Sixteen side-chain changes in a nanobody against a Bacilli lipoprotein

The starting design is a nanobody of 116 residues, modelled with all three of its CDR loops against the target, a membrane lipoprotein lipid attachment site-containing protein from Bacilli. The target sequence shown may be one domain of the full protein. The poses, and every effect on binding given here, come from a structure prediction model and not from a laboratory test. Residues are numbered sequentially along each chain, not by an antibody scheme.

Target: MKKFIFPLFFVLLLVGCSQSERTLDDELQLELQHLNEEEVKMLLHRNGNFTKEEIEQYYAVLVFDYRVRNGNKFRKLAVQRDFDMDLLMDQVNLDYGRKYMNENGGGEIFRNGSFKRDWDRFIFYAKDFSAEQLQDIFETYKLNISWTDSEGHFKEQTIFAGQNFQDRRGE
Starting design: QVQLVESGGGLVQPRGSLRLSCAASGFKFHIYGMSWYRQAPGKEREMVSTISLNGGFTNYSDSVKGRFTISRDNAKNTVYLHMNSLKPEDTAVYYCNARGLKGAPWGQGTQVTVSS

In the starting pose, CDR1 lies over the target's Q133, D136 and I137. There, binder K28 forms salt bridges with D136 and E139, H30 hydrogen-bonds to Q133 and D136, and I31 packs against D136 and I137. Binder Y32 rests on L87. CDR2 covers D90, Q91, D95, D128 and F129 through S52, L53, N54 and F57. From CDR3, R99 forms a salt bridge with D90.

1. What happens at CDR2 position 53 with the change L53F? The leucine packs against the target's D90, Q91 and F129, and phenylalanine keeps the greasy character but adds a ring. The candidate ranks lower than the starting design, which stays the best design so far. The model no longer settles on a confident pose, perhaps because the ring is too bulky for the space leucine fills.

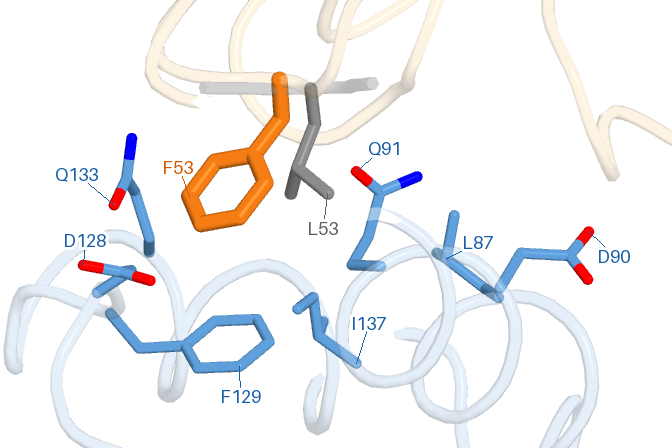
Close-up of L53F, with the old side chain in gray, the new one in orange and target residues including D90, Q91 and F129 in blue. Throughout, dashed lines are the polar contacts of just the one model drawn; only those that persist from model to model count as bonds in the text.

2. Does the neighbouring position accept a greasy side chain, in the change N54V? The side chain of N54 hydrogen-bonds to the backbone of target D128 and also bonds to Q133. The change is predicted to be damaging, and L53 and N54 both stay. No confident placement remains; valine's side chain cannot form hydrogen bonds, which is a likely reason.

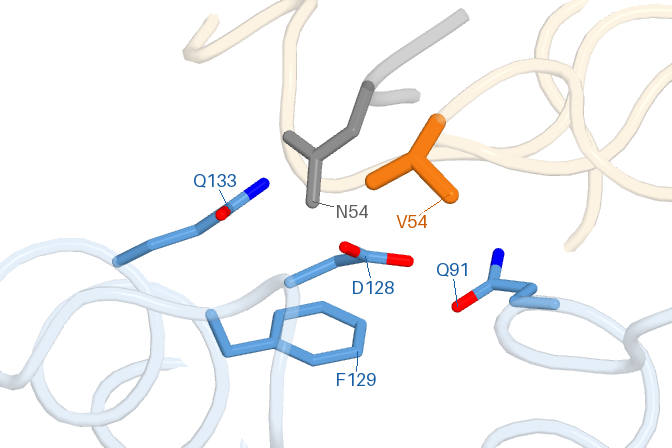
Close-up of N54V with target residues Q91, D128, F129 and Q133.

3. How does a long, positively charged side chain do at position 53, in the change L53R? Leucine's neighbours there are D90, Q91 and F129, one of them acidic. This candidate is a poorer predicted binder, so the starting design is kept. The interface is not confidently modelled. Any attraction to D90 apparently does not make up for replacing a greasy side chain with a charged one.

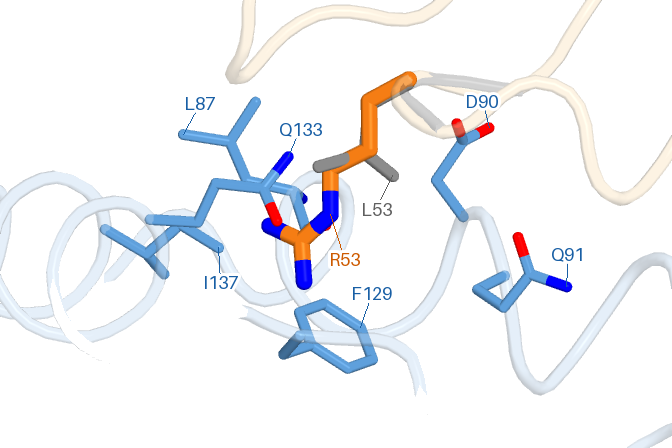
Close-up of L53R laid onto the earlier design's pose, with target residues including D90, Q91 and F129.

4. How much does the side chain at CDR1 position 31 matter? The change I31G removes it, where isoleucine packs against target D136 and I137. The candidate ranks lower, and I31 is kept. The model loses its confident pose, plausibly because glycine has no side chain to cover I137.

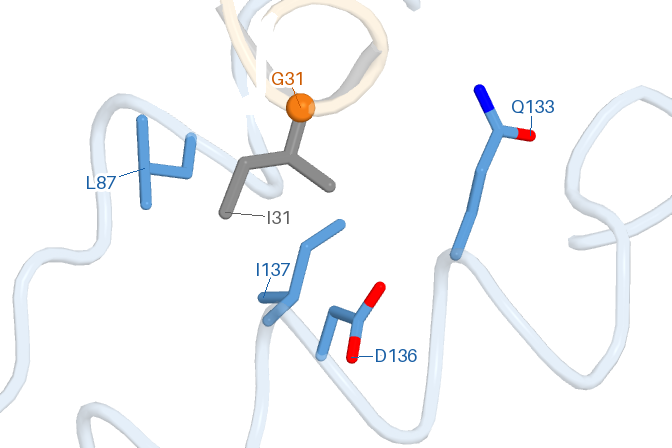
Close-up of I31G laid onto the earlier design's pose, with target residues L87, Q133, D136 and I137.

5. Can CDR3 do more beside R99? The change is G100R, at a glycine that makes only marginal contact with the target's D84. The candidate ranks higher and becomes the best design so far, so R100 is carried forward. The arginine packs against D86, L87 and D90 and forms a salt bridge with D90. Elsewhere, H30 now also touches E132, and T50 reaches L94. A positive charge facing acidic residues is the likely benefit.

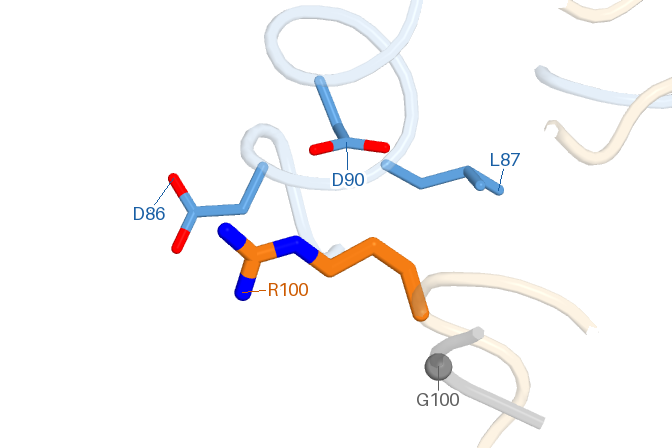
Close-up of G100R with target residues D86, L87 and D90.

6. With R100 in place, does a small polar residue serve at position 31, in the change I31S? The isoleucine now packs against target Q133, D136 and I137. The candidate ranks far lower and is dropped. No reliable pose is found; serine is probably too small and too polar to replace the greasy contact with I137.

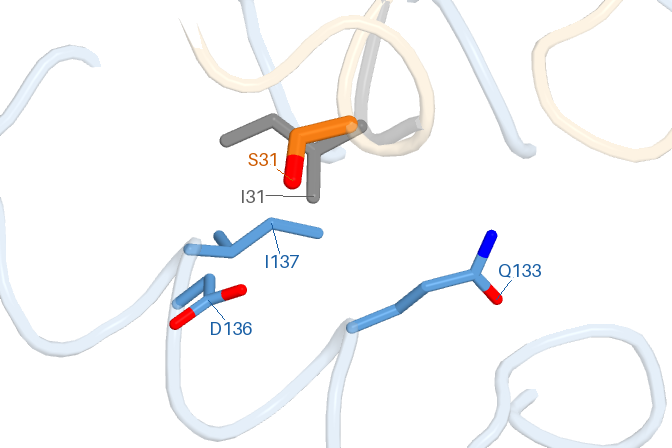
Close-up of I31S laid onto the earlier design's pose, with target residues Q133, D136 and I137.

7. CDR2 position 56 holds a glycine with no steady contact to the target. Is there room for a large aromatic side chain, in the change G56Y? This is a much poorer predicted binder, and G56 stays. The model gives no dependable interface, so there are no new contacts to explain the fall; tyrosine's bulk is one possible cause.

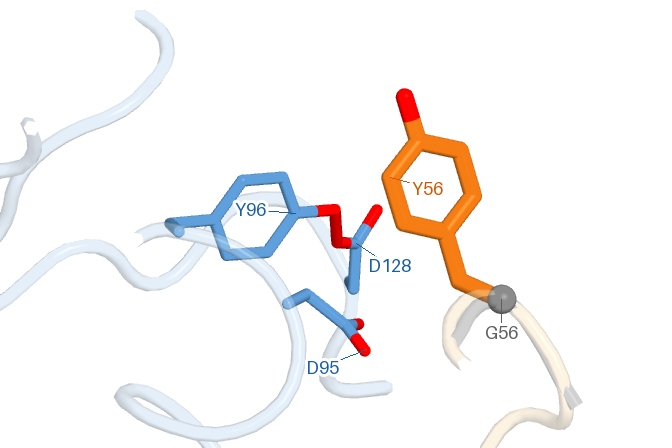
Close-up of G56Y laid onto the earlier design's pose, with target residues D95, Y96 and D128.

8. What does a negative charge do in CDR1, in the change H30D? The histidine packs against target E132 and Q133, bonds to Q133 through its own backbone, and hydrogen-bonds to D136. The change is predicted to be highly damaging, and H30 is kept. Confidence in the pose disappears. Aspartate would sit close to the acidic E132 and D136, so repulsion between like charges is a reasonable explanation.

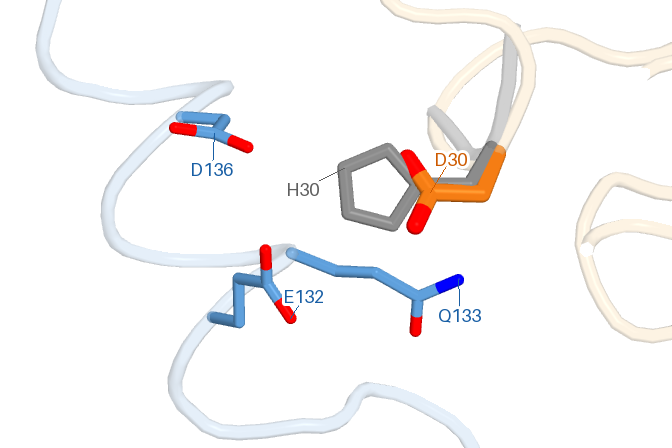
Close-up of H30D laid onto the earlier design's pose, with target residues E132, Q133 and D136.

9. Would a ring with a polar hydroxyl suit position 53, in the change L53Y? In the best design so far, L53 packs against target Q91, F129 and Q133, and its backbone hydrogen-bonds to Q91. The candidate ranks far lower, and leucine stays. Again no trustworthy pose emerges. As with phenylalanine, the size of the ring may be the problem.

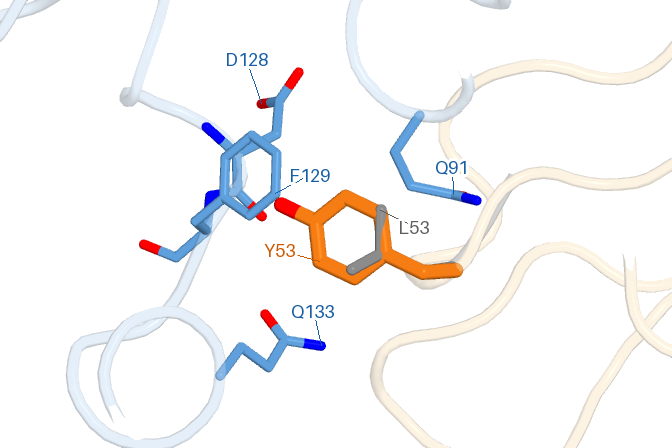
Close-up of L53Y laid onto the earlier design's pose, with target residues Q91, D128, F129 and Q133.

10. Valine cannot hydrogen-bond at position 54, but arginine can. Is that enough, in the change N54R? The asparagine still bonds to the backbone of target D128 and to Q133. The candidate is a far poorer predicted binder, so N54 remains. The modelled pose is not confident. Arginine is much larger than asparagine, and probably cannot take its place in the same space.

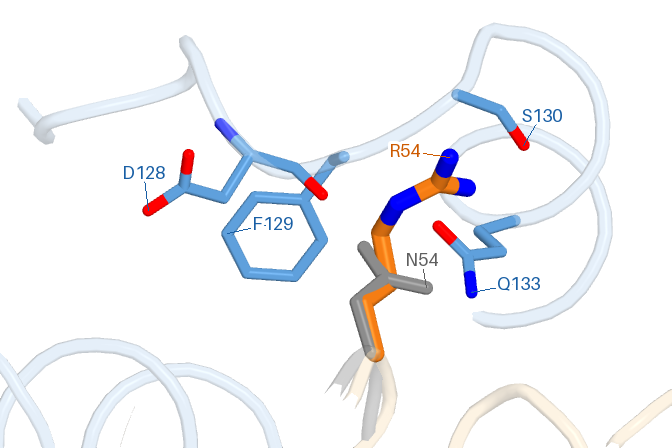
Close-up of N54R laid onto the earlier design's pose, with target residues D128, F129, S130 and Q133.

11. Can a longer polar side chain replace isoleucine, in the change I31Q? I31 packs against target Q133, D136 and I137. The change is predicted to be severely damaging and is not kept. The model finds no secure placement. Glutamine has more reach than serine but is still polar, which likely suits I137 poorly.

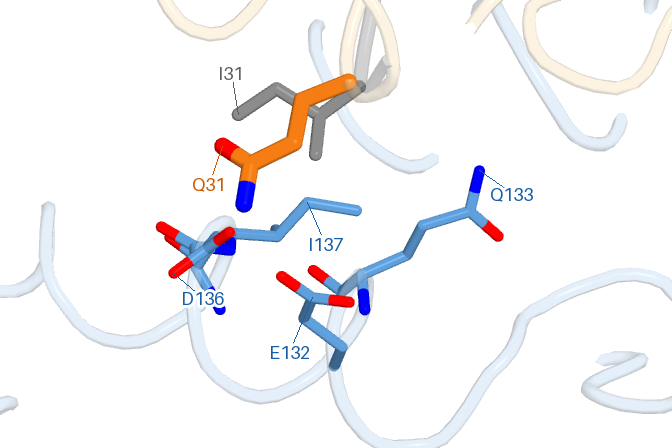
Close-up of I31Q laid onto the earlier design's pose, with target residues E132, Q133, D136 and I137.

12. At CDR2 position 57, phenylalanine packs against target L94 and D95. Could a positive charge beside D95 serve better, in the change F57R? The candidate ranks lower, and F57 stays. No confident interface is modelled. Losing the aromatic surface against L94 may cost more than any attraction to D95 returns.

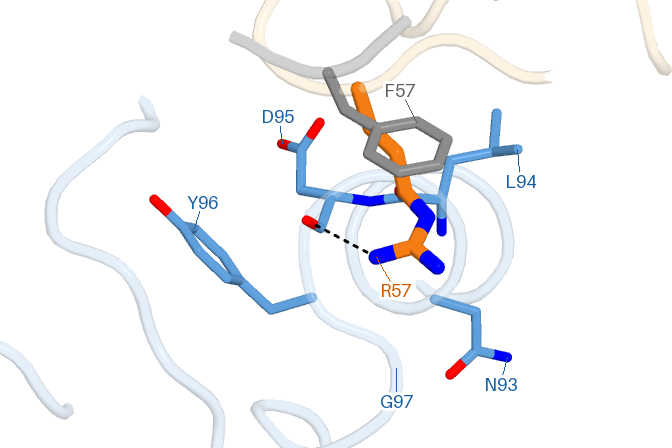
Close-up of F57R with target residues N93, L94, D95, Y96 and G97.

13. Position 56 comes up again, now with a small acidic side chain, in the change G56D. Glycine has no steady contact to lose, and the target's D95 and D128 are nearby. The candidate ranks higher, becoming the best design so far, and D56 joins R100. The contacts do not explain why: the new aspartate sits near D128, a like charge, while the pose shifts and T50, L53 and F57 each lose a contact.

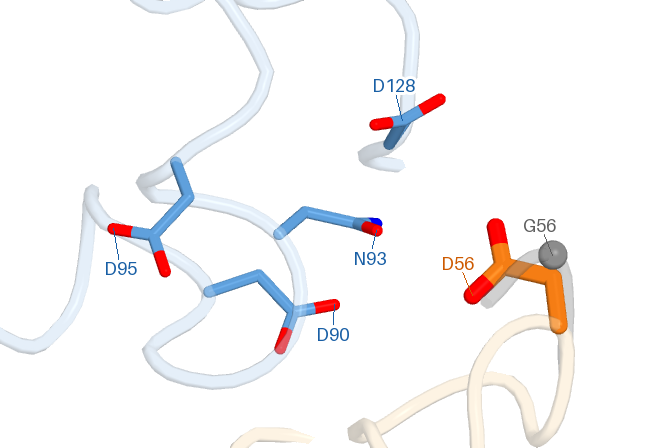
Close-up of G56D with target residues D90, N93, D95 and D128.

14. CDR2 position 50 holds a threonine that only grazes the target's V92. Is a greasier side chain of similar size an improvement, in the change T50V? It is a better predicted binder and the new best design so far, carrying V50, D56 and R100. Valine packs against L94, a sensible greasy match. The pose also shifts: I31 reaches L87, the L53 backbone bonds to Q91 again, and D56 forms a salt bridge with R98, while R100 gives up one with D86. The gain may not belong to the valine contact alone.

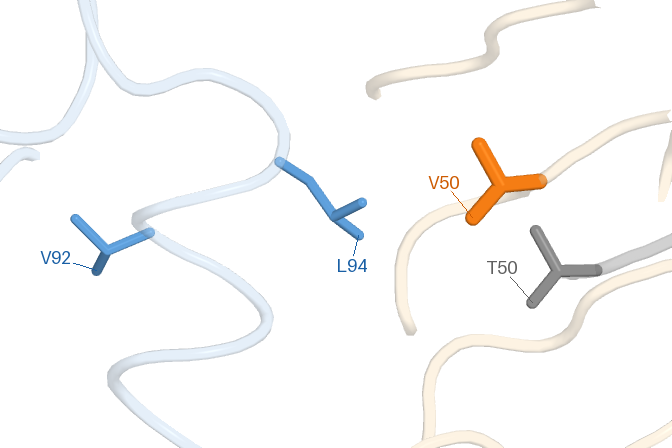
Close-up of T50V with target residues V92 and L94.

15. Is any greasy side chain good enough at position 31? The change I31M tests a flexible, unbranched one where isoleucine packs against target L87, Q133, D136 and I137. The candidate ranks far lower, and I31 stays. The model again loses a confident pose. Methionine is greasy too, so polarity cannot be the cause here; its different shape may be.

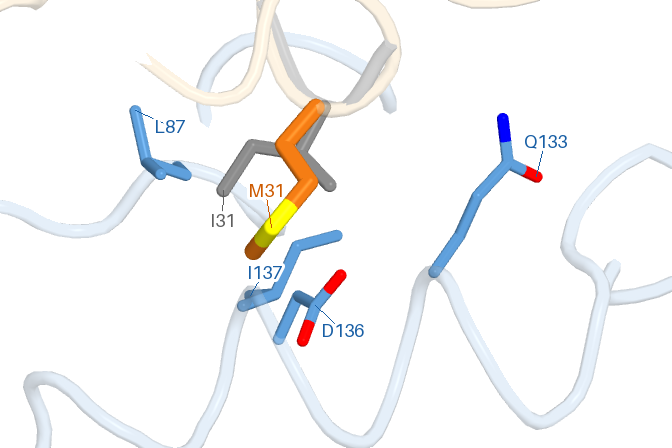
Close-up of I31M laid onto the earlier design's pose, with target residues L87, Q133, D136 and I137.

16. What does the charge on D56 contribute? The change D56H replaces an aspartate that forms salt bridges with target R98 and K99 and packs against D128. This is a much poorer predicted binder, and D56 is kept. Histidine still touches D128, but both salt bridges are gone, and I31 loses L87. Losing the negative charge opposite two basic residues is the likely reason.

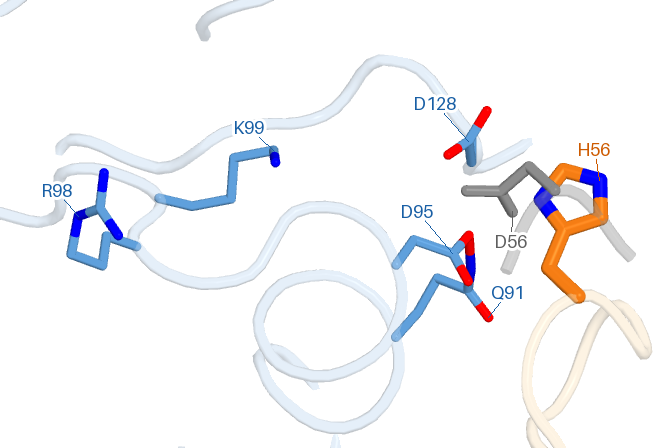
Close-up of D56H with target residues Q91, D95, R98, K99 and D128.

The best design overall is therefore the starting nanobody with G100R, G56D and T50V. It ranks far higher than the starting design, and its pose is predicted with confidence.

Final design: QVQLVESGGGLVQPRGSLRLSCAASGFKFHIYGMSWYRQAPGKEREMVSVISLNGDFTNYSDSVKGRFTISRDNAKNTVYLHMNSLKPEDTAVYYCNARRLKGAPWGQGTQVTVSS

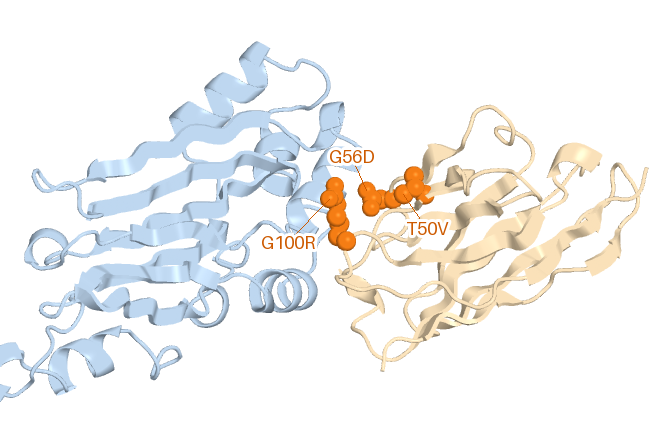
The whole final complex, with the target in pale blue, the binder in pale orange and the changed side chains as orange spheres.

What does this target want from a binder? The predictions favor a close fit between two kinds of surface. One is greasy: I31 against L87 and I137, L53 against F129, and V50 and F57 against L94. Position 31 rejects glycine, serine, glutamine and even methionine, and position 53 rejects phenylalanine, tyrosine and arginine, so isoleucine and leucine are best left alone. F57 is better kept aromatic than made into arginine.

The other surface is charged. Acidic D90, D136 and E139 favor the basic side chains of R99, R100 and K28, though K28 and R99 are never varied here. An acid at position 30 is to be avoided, and H30 is worth keeping. Basic R98 and K99 favor an acid at position 56, where tyrosine and histidine both do badly, though the first gain from aspartate remains unexplained. N54 should stay as a compact hydrogen-bonding residue, since neither valine nor arginine replaces it. Charge helps only where it faces its opposite and displaces nothing useful: arginine is favored at position 100, but not at 53, 54 or 57.